Side-chain changes in a minibinder against a HIT domain protein

The starting design is a 63-residue minibinder that lays four strands and their loops against a mostly helical patch of a HIT domain-containing protein from Pseudomonadota. Every structure and effect described here comes from calculation, with nothing measured.

Target: MTCPLCTDRAKSEIWRNGNFYLIDAEDPAFPCFLRVVSCRHVPEMSSLTSEERTELWGILNVVEEEIIKALRPHKVNLAQFGNMVPHLHWHVIARWQDDSHFPECPWGPVQRDVPADVQAERRRMTEALKPVLREALEKRFGC

Starting binder: NIEDEIFAYLIDYNSGKRLVKKAKSLEEAKRAYEKYKRIARKAGGDYLAFIIKGLEALETERI

Binder Phe7, Leu48, Phe50, Ile52 and Leu55 cover the target helix running through Arg124, Met125, Ala128 and Val132. Binder Tyr9 hydrogen-bonds to target Glu121 and Arg124, while the backbone of binder Tyr13 and Asn14 bonds to target Arg72. Below, residues numbered 66 or higher are always the target's, and the rest are the binder's. Each variant is made from, and compared with, the best design so far, called the template.

The first change, p.Tyr13Asp, replaces a loop tyrosine resting on target Lys69 and Ala70. The variant is predicted to bind far worse. Asp13 keeps the Lys69 contact and the backbone bond but loses Ala70. It probably suffers from covering less surface and bringing negative charge toward target Glu66.

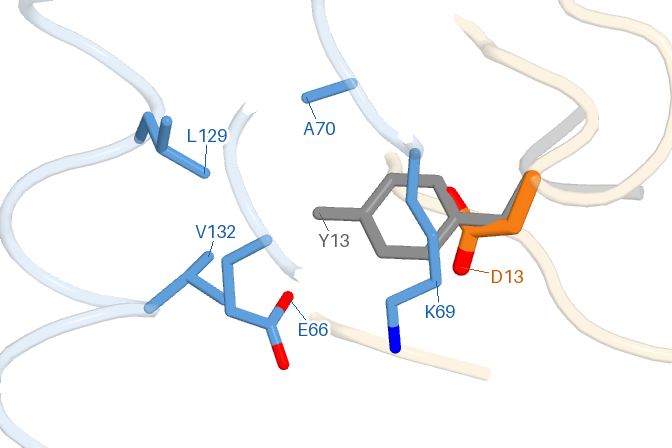
p.Tyr13Asp near target Glu66, Lys69 and Ala70, with the old side chain gray, the new one orange and target residues blue. The close-ups each come from a single predicted structure, whose polar contacts are dashed; a bond that most other predictions lack is treated as absent in the text.

With p.Tyr13Arg, the same ring on Lys69 and Ala70 gives way to a long, positive side chain. The calculation favors it, and it becomes the template. Arg13 forms a salt bridge with Glu66, taking over from binder Arg62. That pairing seems to outweigh the nearby like charge of Lys69.

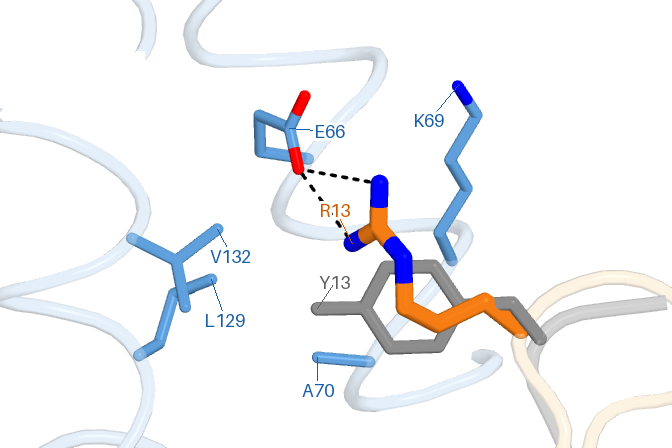
p.Tyr13Arg beside target Glu66, Lys69 and Ala70.

Next, p.Gly54Trp changes a loop glycine that only grazes target Arg124. Predicted binding is much worse, and no reliable bound arrangement emerges. The loop may need glycine's backbone freedom, or may lack room for an indole.

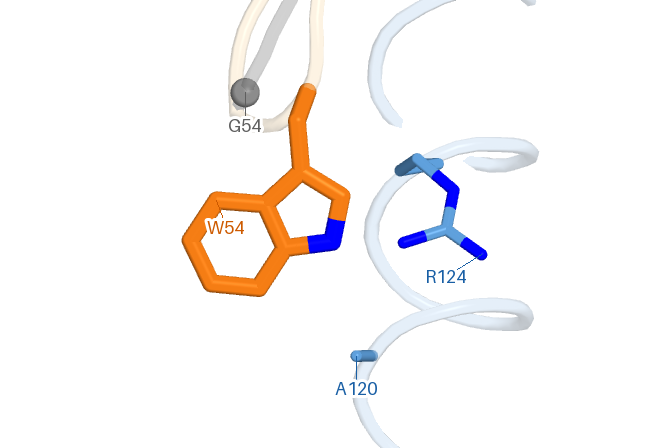
p.Gly54Trp with target Ala120 and Arg124.

On the third strand, p.Phe50Tyr adds a hydroxyl to the ring lying on target Met125 and Ala128. This is strongly disfavored by the calculation, which cannot place the binder with confidence. Burying a polar group against these nonpolar side chains is a plausible cost.

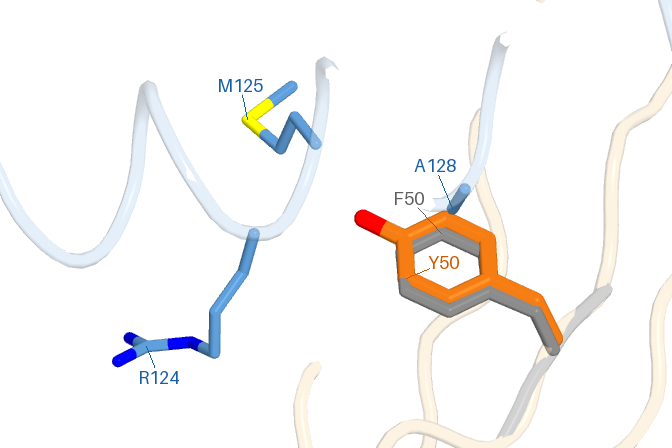
p.Phe50Tyr with target Arg124, Met125 and Ala128.

The pair p.Val20Lys/p.Ala57Leu alters two strand residues that hardly reach target Glu121 and Ala128, respectively. It is predicted to bind better, so both changes enter the template. Lys20 makes a salt bridge with Glu121, and Leu57 settles on Ala128 and Pro131. Binder Leu48 also gains Ala128, though Tyr9 and Phe50 lose their packing with Met125. The charge pair, the added nonpolar cover or both could be responsible.

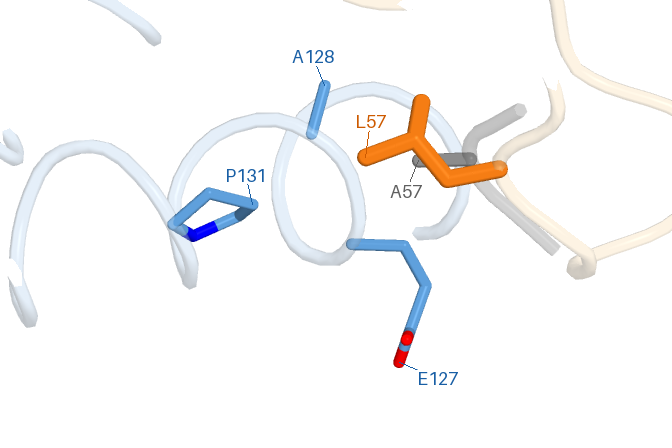
p.Ala57Leu with target Glu127, Ala128 and Pro131.

In p.Tyr9His/p.Arg13Asn, the residues replaced are the tyrosine bonded to Glu121 and Arg124 and the arginine paired with Glu66. The calculation disfavors this heavily. His9 scarcely meets the tyrosine's partners, and Asn13 leaves the Glu66 bridge to Arg62. Both shorter side chains give up polar contacts, so either could contribute.

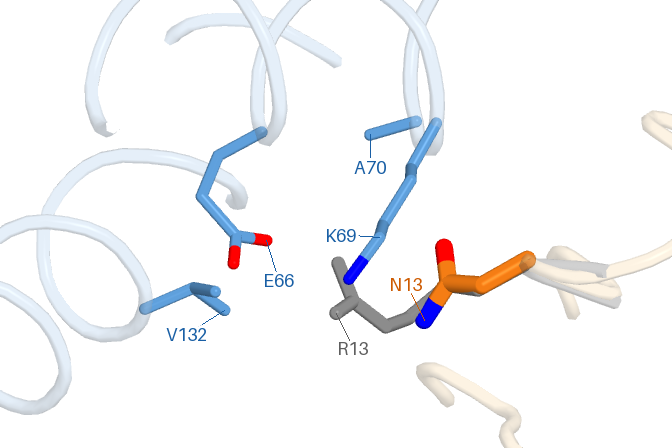
p.Arg13Asn with target Glu66, Lys69 and Ala70.

The change p.Ile52Glu puts an acid where a third-strand isoleucine leans on target Arg124. The result is far worse predicted binding, without a dependable pose. Although glutamate can pair with arginine, this spot probably depends on nonpolar packing along the arginine's side chain.

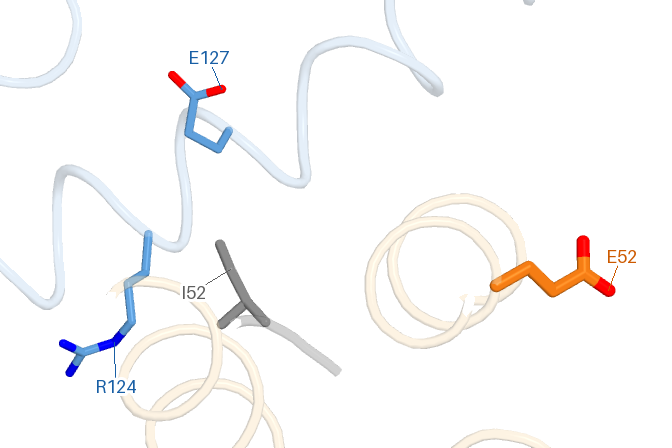
p.Ile52Glu laid onto the template's pose, with target Arg124 and Glu127.

Variant p.Asn14Tyr swaps a loop residue whose backbone hydrogen-bonds to target Arg72. Predicted binding is about the same, and the template keeps Asn14. Tyrosine makes the same bond, as might be expected of a main-chain contact.

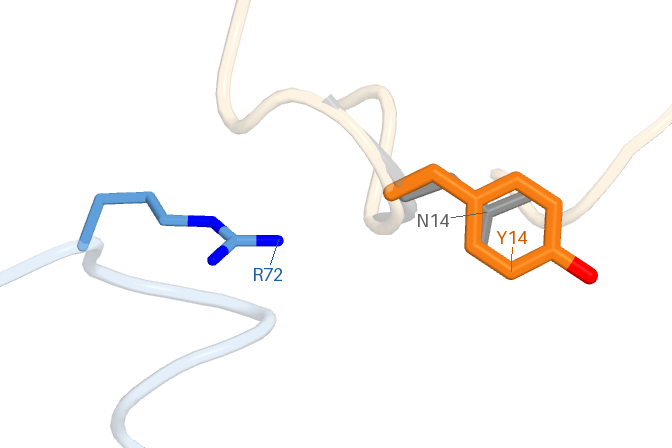
p.Asn14Tyr beside target Arg72.

One residue along, p.Ser15Thr adds a methyl to a serine that just brushes Arg72. The calculation is essentially indifferent, so serine stays. Thr15 is equally peripheral and apparently offers the target nothing new.

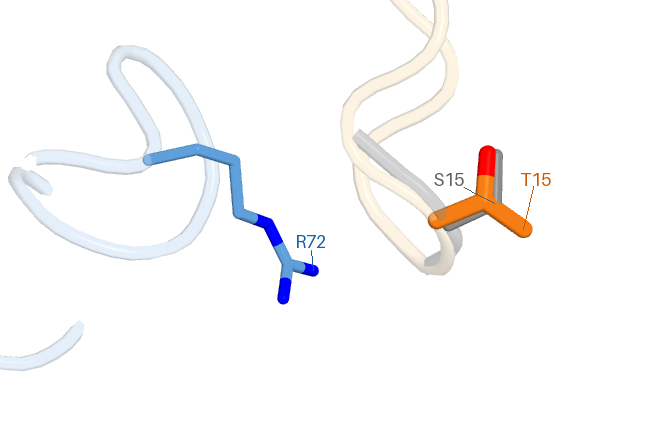
p.Ser15Thr beside target Arg72.

The combination p.Ile52Leu/p.Leu57Glu changes the isoleucine on Arg124 and the leucine on Ala128 and Pro131. It is predicted to bind much worse, and its placement is uncertain. A carboxylate facing alanine and proline looks costly, but the altered branching at position 52 could matter too.

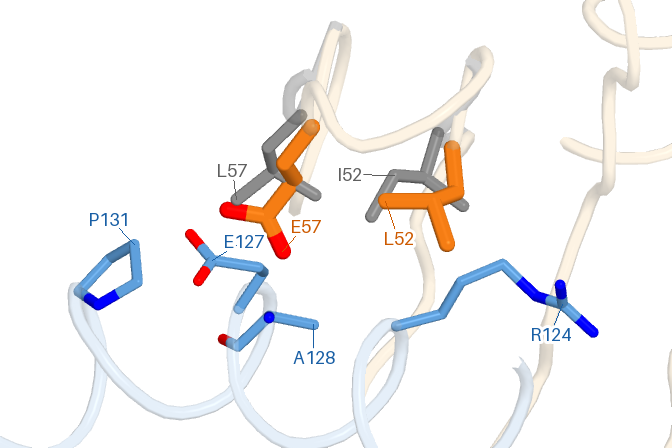
p.Ile52Leu/p.Leu57Glu laid onto the template's pose, with target Arg124, Glu127, Ala128 and Pro131.

With p.Arg13Asn/p.Leu55Ala, the partner of Glu66 is replaced along with a loop leucine spanning target Arg123, Arg124 and Glu127. The calculation disfavors the pair. The Glu66 bridge again passes to Arg62, and Ala55 only skims Glu127. Lost charge pairing and lost packing may each play a part.

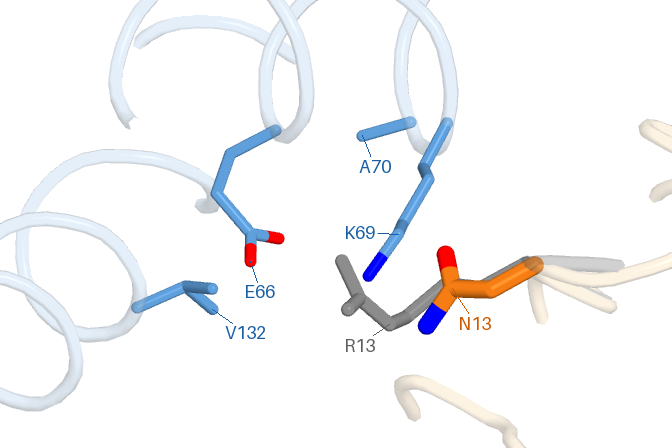
p.Arg13Asn near target Glu66, Lys69 and Val132.

A charge reversal, p.Arg13Glu, replaces the same arginine, which bridges to Glu66 and lies against Lys69. This variant is predicted to bind worse. Glu13 holds the backbone bond to Arg72 but sits close to Glu66, suggesting that attraction has turned into repulsion.

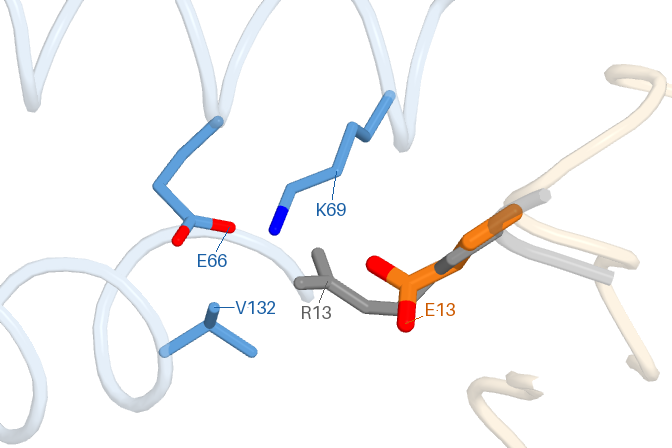
p.Arg13Glu with target Glu66, Lys69 and Val132.

On the first strand, p.Ile11Leu reshapes a side chain that contacts target Met125. It is favored by the calculation and joins the template. Leu11 reaches Ala70 as well as Met125, and Tyr9 and Phe50 regain their Met125 packing. Moving the branch point seems to let these residues fit together more closely around the methionine.

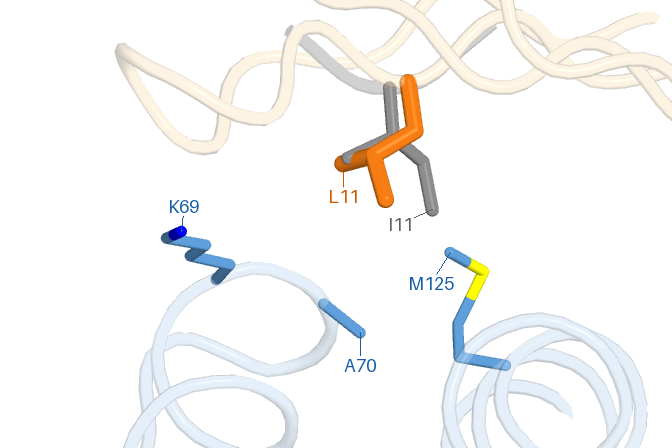
p.Ile11Leu with target Lys69, Ala70 and Met125.

Variant p.Glu27Lys/p.Ile39Leu changes two residues of the binder's helix, neither in consistent contact with the target. Predicted binding hardly moves, and neither change is kept. The new side chains also stay off the interface, which likely explains the result.

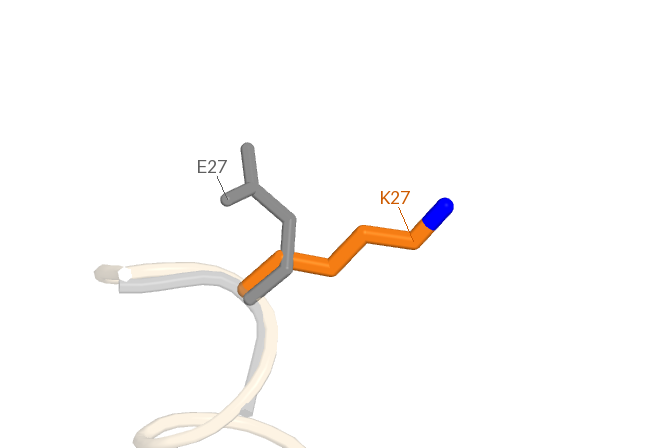
p.Glu27Lys, with no target residue near enough to draw.

In p.Ser15Gln/p.Leu57Asp, the serine at the fringe of Arg72 changes together with the leucine covering Ala128 and Pro131. The calculation strongly disfavors this variant and finds no convincing pose. An acid at position 57 is again a reasonable suspect, though neither acid is tested alone.

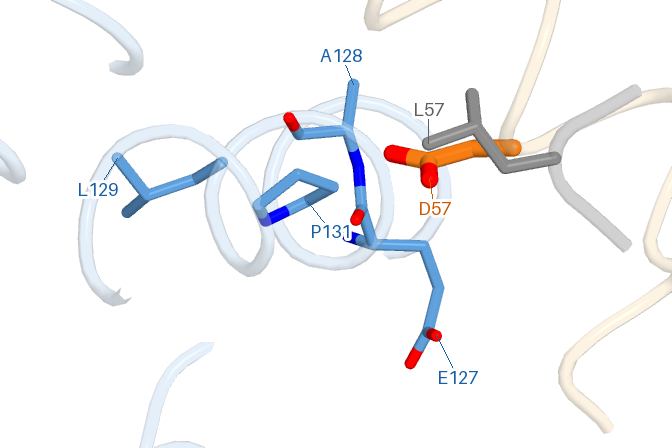
p.Leu57Asp laid onto the template's pose, with target Glu127, Ala128 and Pro131.

The pair p.Phe50Tyr/p.Arg62Val alters the ring on Met125 and Ala128 and a fourth-strand arginine now just grazing Val132. It is predicted to bind far worse. Val62 remains marginal, while Tyr50 keeps only Ala128. Tyr9 and Leu11 also lose Met125, and Tyr9 loses its hydrogen bond to Glu121. Since p.Phe50Tyr alone was strongly disfavored on an earlier template, the hydroxyl probably disturbs this cluster.

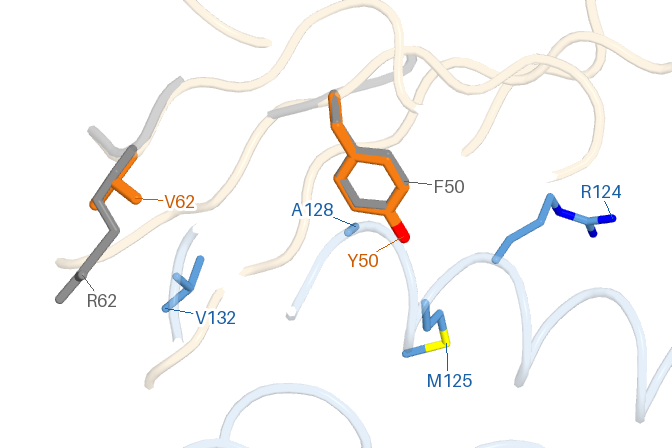
p.Phe50Tyr/p.Arg62Val with target Arg124, Met125, Ala128 and Val132.

The best design overall carries p.Ile11Leu/p.Tyr13Arg/p.Val20Lys/p.Ala57Leu. It is predicted to bind far better than the start, with a confidently modelled interface.

Final binder: NIEDEIFAYLLDRNSGKRLKKKAKSLEEAKRAYEKYKRIARKAGGDYLAFIIKGLELLETERI

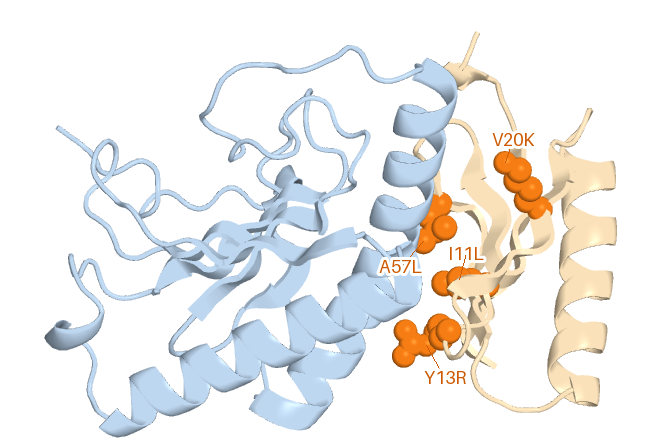
The final complex, with the target pale blue, the binder pale orange and side chains that differ from the start as orange spheres.

Against this target, the predictions favor a closely fitted nonpolar center. Binder Leu11 and Phe50 meet target Met125, Leu48 and Leu57 cover Ala128, Pro131 and Val132, and Phe7, Ile52 and Leu55 lie along Arg124. Around that center they favor complementary polar groups: arginine at binder position 13 for target Glu66, and Tyr9, Arg18 and Lys20 for Glu121. The support for Lys20 and Leu57 comes from a joint change. Target Arg72 is held through the binder's backbone, and the single swaps at positions 14 and 15 bring no predicted gain.

The calculations argue against an acid at binder position 13 or 52, a hydroxyl on Phe50, and tryptophan in place of Gly54. With less certainty, because the changes come in pairs, they also argue against an acid at 57 and against shortening Tyr9 or Leu55.